# A helical minibinder against a Streptomyces RelE/ParE toxin

The starting design is an 89-residue minibinder that lays its third and fourth helices across strands and loops of a Streptomyces RelE/ParE family toxin, from a type II toxin-antitoxin system.

Target sequence: MSFDDLWVWEYVFHAEDEISYSRLVRDEVKDIADQLVEMANLGIDPAELGEPTSGTARRHDLPCGGWFTTQSLPYSRPPLLAVVEVVPPFHPL

Starting design: LRELIVALKEIIEKIKKAKNADDLLPLVKEAIKKTFENGQFVPDALDFFIRQWQQNKEEGGDEEGFFKRSARILILLLGDMIPKLKREL

Computed backbone of the complex, before any changes:
Amino acid sequence: MSFDDLWVWEYVFHAEDEISYSRLVRDEVKDIADQLVEMANLGIDPAELGEPTSGTARRHDLPCGGWFTTQSLPYSRPPLLAVVEVVPPFHPL
Amino acid sequence: LRELIVALKEIIEKIKKAKNADDLLPLVKEAIKKTFENGQFVPDALDFFIRQWQQNKEEGGDEEGFFKRSARILILLLGDMIPKLKREL
Repeated sequence: MSFDDLWVWEYVFHAEDEISYSRLVRDEVKDIADQLVEMANLGIDPAELGEPTSGTARRHDLPCGGWFTTQSLPYSRPPLLAVVEVVPPFHPL
Repeated sequence: LRELIVALKEIIEKIKKAKNADDLLPLVKEAIKKTFENGQFVPDALDFFIRQWQQNKEEGGDEEGFFKRSARILILLLGDMIPKLKREL
């Protein structure tokens, strides 16, 4: 077994830029993403966590009222939970 | 499905040779088209890339940073599709 078998998460594209000025949103995303990765490392399929979308991504509501979206890449090395979008509570649509 | 796998591998190689974010857009559009034409689900991340590419252009964002982060993840994303498609053969 190699160290590359453990899941990690990252912001991709411009997802982090959408929250550059909001520490609350950033902290909430990190807290939930860390938990998702911890569950994935325990063998829970992260593609089954969160709310289903119409496609391959999963939505995760934030306590502050926004949400973020993940795309699982289980065949990446290390396996990656990509945060592809963050929507702060000031964008209800 | 074998045709889609070949196309995705070719697109991955072209992404590795891309010089900037402008080079990436037509490659991602080609990946979406080929995936859809072969009756497969298009990963949502490809649509998120296109939207954020357009937003970065309109807002004059960090082009080099966007390119590097996007190129790496697009290679991983398309590469992740290939084992999934092989299981359906």

Both helices meet the target loop carrying Phe13 and His14. Helix 3 also reaches the target's Gly55 to Ala57 loop, while helix 4 extends to its Tyr75. Every structure and every effect on binding described here is predicted by computation rather than measured. Each candidate alters the working design, the best so far, and replaces it only by scoring above it.

## The contact faces of helices 3 and 4

The first candidate puts tryptophan in place of Ala45, a helix 3 residue resting against target Gln71. It is computed to be unfavorable. No reliable bound arrangement emerges, and the indole may simply need more room than this site offers.

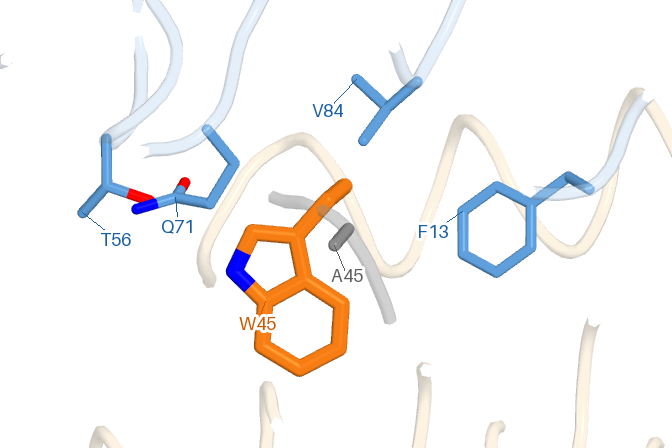
Tryptophan (orange) in place of binder Ala45 (gray), with target Phe13, Thr56, Gln71 and Val84 in blue. The close-ups each come from a single predicted structure, whose polar contacts are dashed; the description keeps to bonds found in a majority of the models.

On helix 4, arginine goes in place of Ile73, which touches target Val12 and Phe13. This is predicted to impair binding severely. The complex cannot be modelled with confidence, plausibly because a charged group is costly to bury against nonpolar side chains.

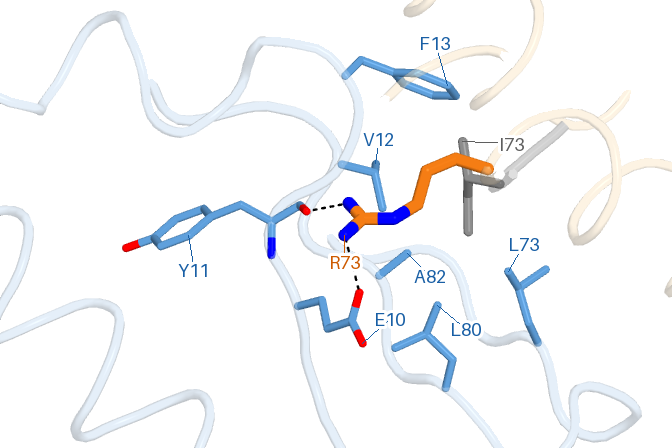
Arginine in place of binder Ile73, with target Val12, Phe13 and their neighbors.

Further along, glutamate in place of Lys84 reverses a charge lying against target Pro74 and Tyr75. The substitution is predicted to be neutral, so lysine stays. The glutamate hydrogen-bonds to Tyr75, apparently an even trade for the lysine's packing.

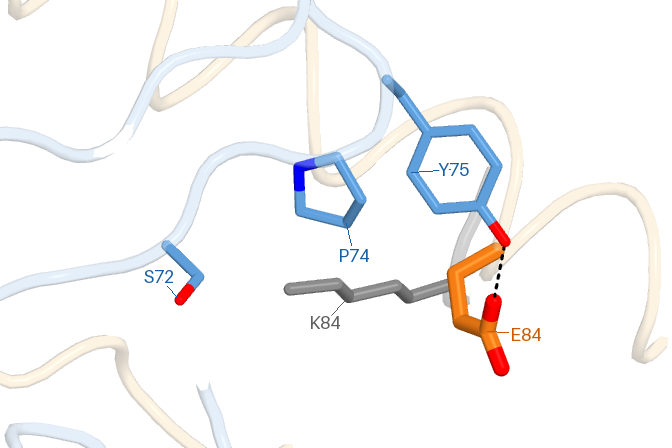
Glutamate in place of binder Lys84, with target Ser72, Pro74 and Tyr75.

Next comes serine in place of Phe66, whose ring meets target Phe13 and His14. The candidate scores below the working design. Its placement on the target is uncertain, but serine is probably too small and polar to cover those two rings.

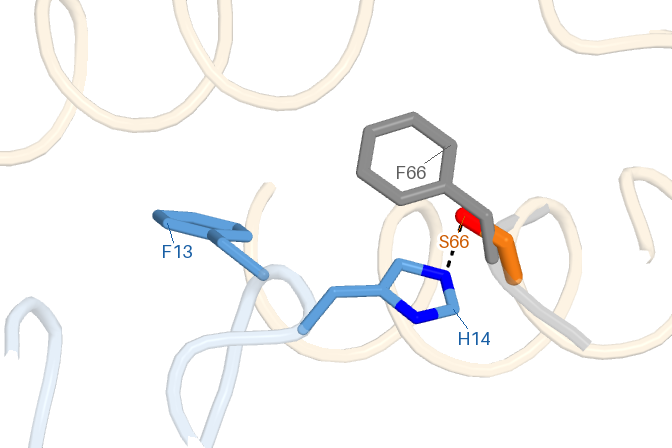
Serine in place of binder Phe66, with target Phe13 and His14.

Tyrosine in place of Arg69 changes a side chain that only grazes target Phe13, His14 and Asp17. It is predicted to be deleterious. No dependable model of the complex results, and such light contacts do not explain the loss.

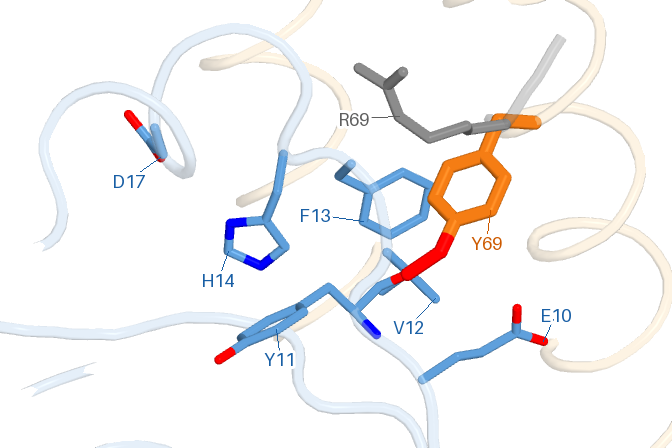
Tyrosine in place of binder Arg69, with target Glu10 through His14 and Asp17.

## Between the target's Phe13 and its strands

Phenylalanine in place of Ile73 puts a ring where the branched chain touches target Val12 and Phe13. This is predicted to improve binding and joins the working design. The ring keeps both contacts and reaches target Gln71, Leu73, Leu80, Ala82 and Val84. Some neighboring contacts shift, but the likely gain is fuller coverage of a largely hydrophobic patch.

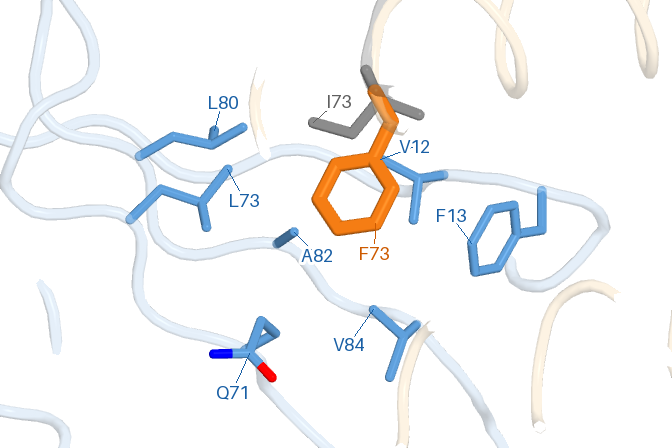
Phenylalanine in place of binder Ile73, with target Val12, Phe13, Gln71, Leu73, Leu80, Ala82 and Val84.

On helix 3, isoleucine goes in place of Phe48, which lies against target Phe13, Thr69, Val84 and Glu85. It is computed to be favorable and is carried forward. Isoleucine gives up Thr69 but holds the rest, while binder Ala45 now meets Phe13 and binder Glu59 no longer sits close to the like-charged target Glu18. A more compact hydrophobic group may let the helix settle better.

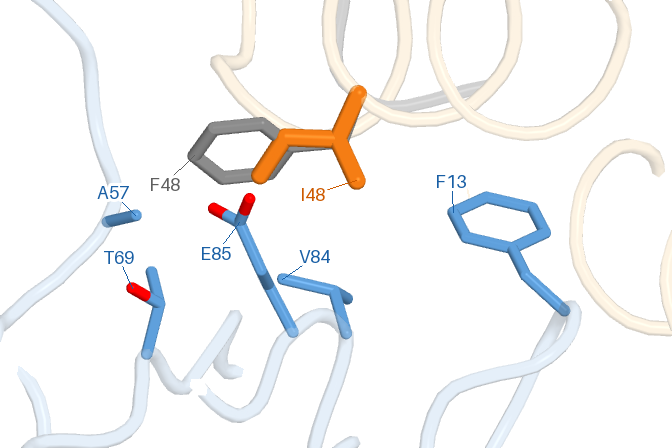
Isoleucine in place of binder Phe48, with target Phe13, Thr69, Val84 and Glu85.

Isoleucine in place of Ala45 then enlarges the side chain that has just come against target Phe13. This scores far below the working design. The isoleucine adds target Gln71 and Val84, yet binder Asp44 loses contacts with target Gly55 and Ala57, and binder Ile48 leaves target Glu85. Taken with the tryptophan result, this suggests that bulk here pushes the neighbors out of position.

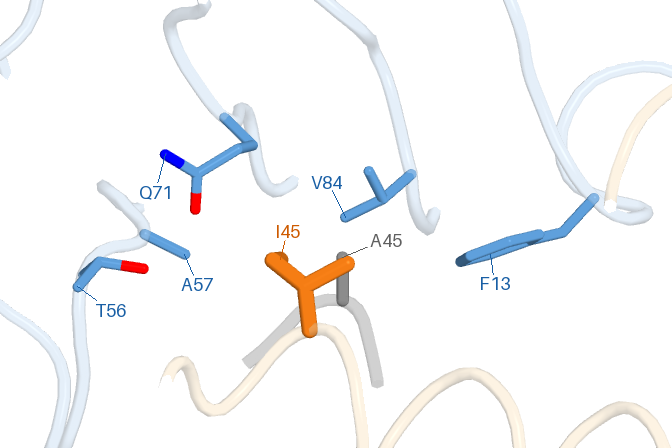
Isoleucine in place of binder Ala45, with target Phe13, Ala57, Gln71 and Val84.

## Helix 3 at the target's Thr53 loop and Glu85

Leucine in place of Asp44 replaces a carboxylate that hydrogen-bonds to target Thr53 and the backbone of Gly55, Thr56 and Ala57. It is predicted to be strongly deleterious. Leucine touches target Ser54 and Ala57 but can make none of those bonds, which probably fasten the helix to this loop.

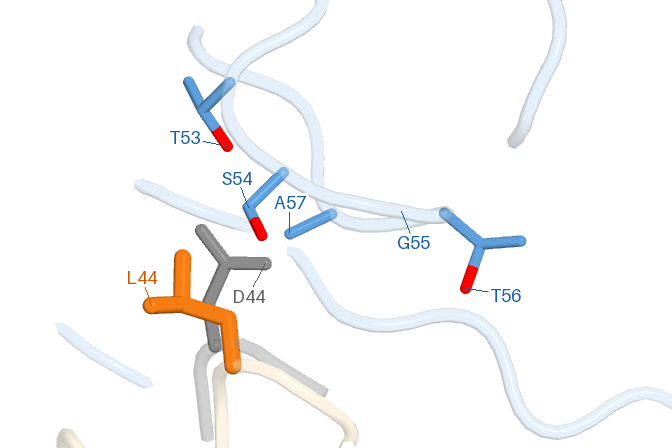
Leucine in place of binder Asp44, with target Thr53 through Ala57.

Arginine in place of Ile48 brings a positive charge to the contact with target Phe13, Val84 and Glu85. The change is computed to be highly unfavorable. Arginine forms a salt bridge with Glu85 but abandons Phe13, and binder Asp44 loses much of its hydrogen bonding. The ion pair seems poor compensation for that disruption.

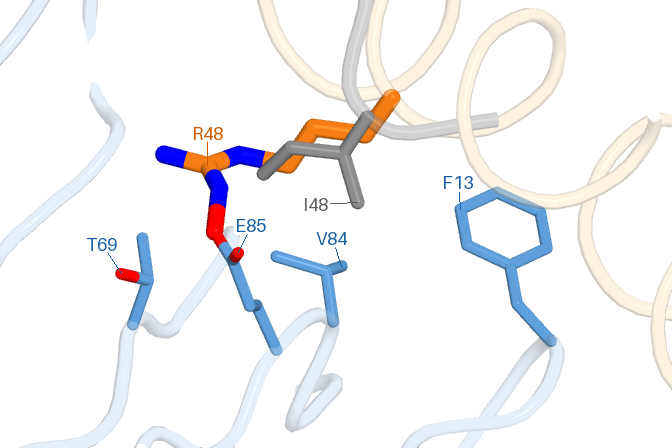
Arginine in place of binder Ile48, with target Phe13, Thr69, Val84 and Glu85.

## Helix 4 from the target's Phe13 to Tyr75

Methionine goes in place of Pro83, which leans on target Tyr75. The candidate scores about level with the working design and is set aside. Methionine meets the same tyrosine while some packing elsewhere lapses, so a longer nonpolar chain appears to offer no net advantage.

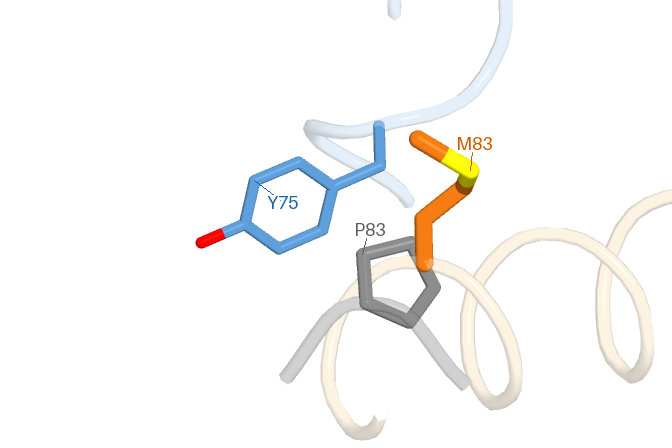
Methionine in place of binder Pro83, with target Tyr75.

Leucine in place of binder Phe73 alters the residue spanning from target Val12 and Phe13 to the strands. This is predicted to impair binding greatly. Leucine reaches only Val12 and Phe13, as the original isoleucine does, suggesting that the site needs the ring's reach as well as its hydrophobicity.

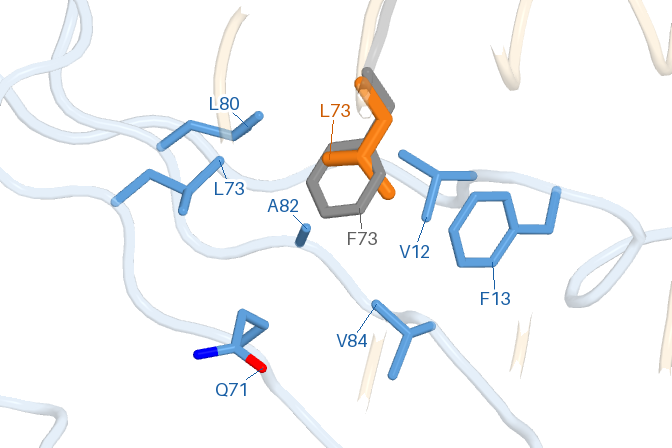
Leucine in place of binder Phe73, with target Val12, Phe13, Gln71, Leu73, Leu80, Ala82 and Val84.

Next door, lysine goes in place of Leu74, another contact of target Phe13. It scores far below the working design. No trustworthy bound position is found; the charge may be poorly tolerated beside Phe13, or may disturb the binder's own packing.

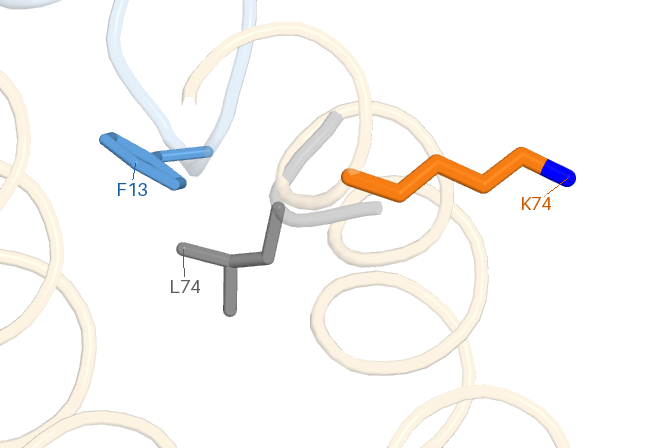
Lysine in place of binder Leu74, laid onto the earlier design's pose, with target Phe13.

Glutamate in place of Pro83 returns to the contact with target Tyr75. It is predicted to be beneficial and is kept. Glutamate still lies against Tyr75, while distant contacts rearrange: the backbone of binder Ala45 gains a hydrogen bond to target Gln71, and binder Asp62 approaches target Glu18. Removing a helical proline seems insufficient, since methionine does that too, and the local contacts leave the gain unexplained.

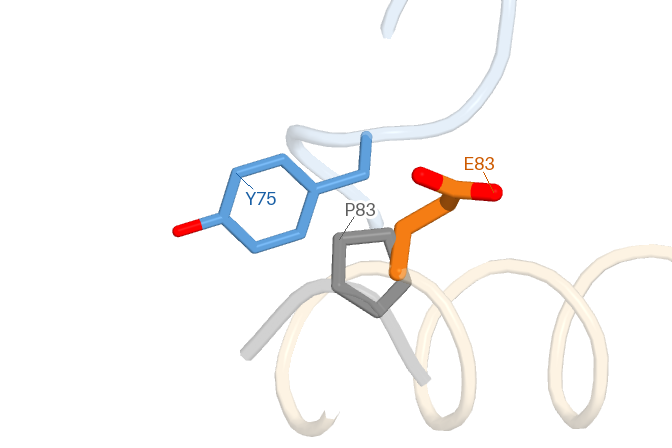
Glutamate in place of binder Pro83, with target Tyr75.

## The binder's loops and the interface rim

In the loop before helix 3, isoleucine goes in place of Phe41, which just brushes target Ser54. This candidate scores above the working design and succeeds it. Isoleucine nestles against target Gly55 and Thr56, and binder Ile48 regains a contact with target Glu85 lost in the previous step. The smaller, branched side chain probably fits this target loop more closely.

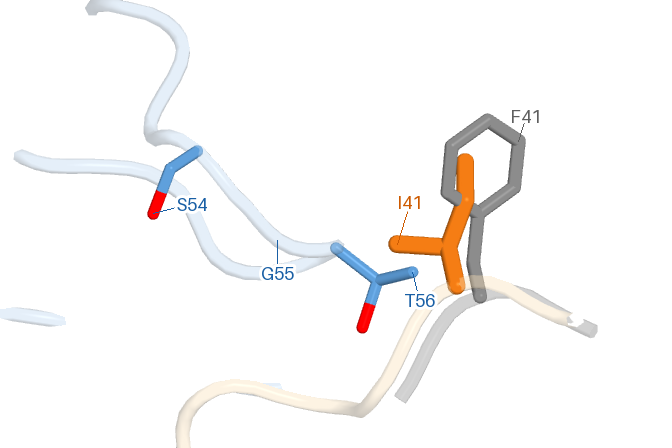
Isoleucine in place of binder Phe41, with target Ser54, Gly55 and Thr56.

Glutamate in place of Arg51 reverses the binder's half of a salt bridge with target Glu85. The effect is computed to be neutral, and arginine remains. Two acids now sit close together at little apparent cost, perhaps because solvent screens them.

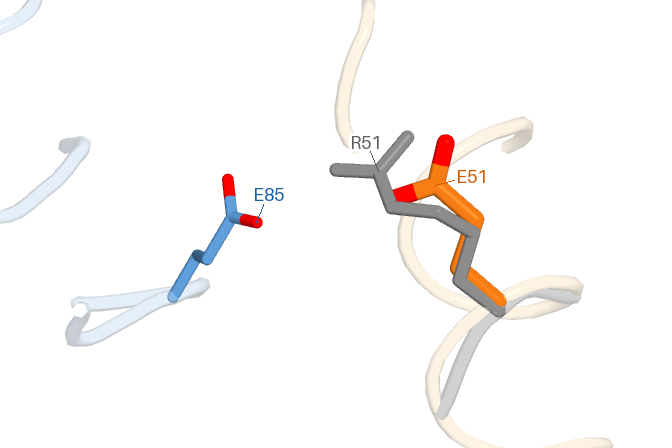
Glutamate in place of binder Arg51, with target Glu85.

Serine in place of Asp62 removes a negative charge from a binder loop near target Glu18. It is predicted to leave binding essentially unchanged and is not adopted. Serine makes no lasting contact with the target, and any repulsion it relieves is probably weak.

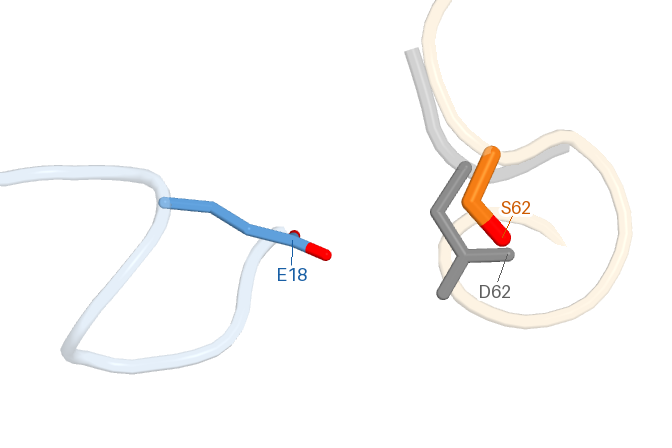
Serine in place of binder Asp62, with target Glu18.

Tyrosine in place of Lys84 offers a ring where lysine touches target Pro74 and Tyr75. This scores about the same as the working design, so lysine stays. Tyrosine retains only the Tyr75 contact and, like glutamate earlier, points to a tolerant position.

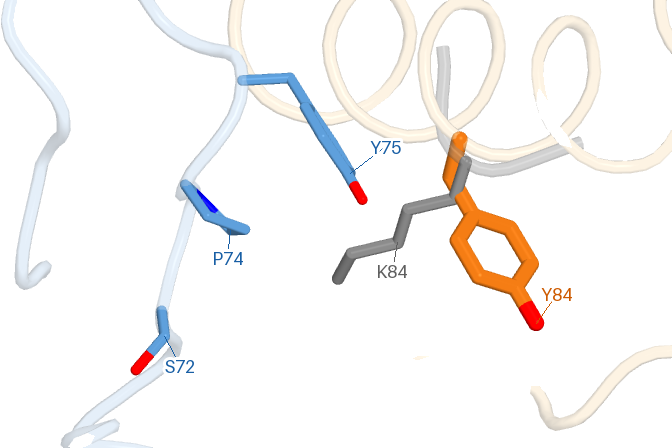
Tyrosine in place of binder Lys84, with target Ser72, Pro74 and Tyr75.

## The interface as a whole

The best design carries Ile41, Ile48, Phe73 and Glu83. It scores far above the start, and its interface is predicted with confidence.

Final design: LRELIVALKEIIEKIKKAKNADDLLPLVKEAIKKTFENGQIVPDALDIFIRQWQQNKEEGGDEEGFFKRSARFLILLLGDMIEKLKREL

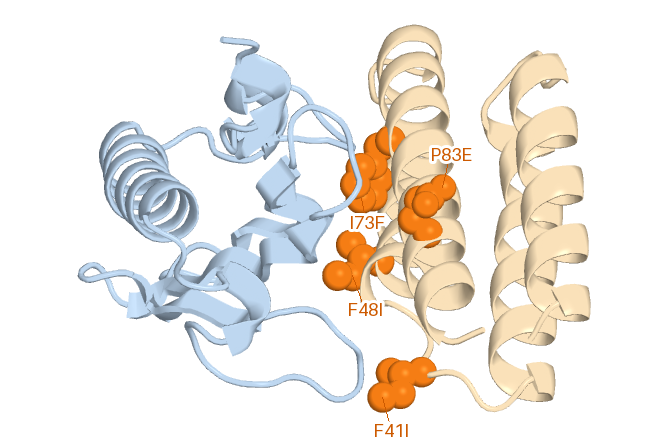
The final complex, with the target pale blue, the binder pale orange and side chains that differ from the start as orange spheres.

The predictions favor a binder that surrounds target Phe13 with well-fitted nonpolar side chains. On the binder, that means phenylalanine at 73 to reach the strands, isoleucine at 48 rather than phenylalanine or arginine, and retention of Phe66 and Leu74. At the target's Thr53 to Ala57 loop, they favor binder Asp44 for hydrogen bonding, with Ile41 alongside. They also prefer arginine to tyrosine at binder position 69, which in the final model bonds to the backbone of target Phe13 and pairs with target Glu18.

At the rim, glutamate is favored at binder position 83, while 51, 62 and 84 tolerate the substitutions tried. What the predictions argue against is bulk at 45, a nonpolar replacement at 44, a smaller side chain at 66 or 73, and positive charge at 48, 73 or 74.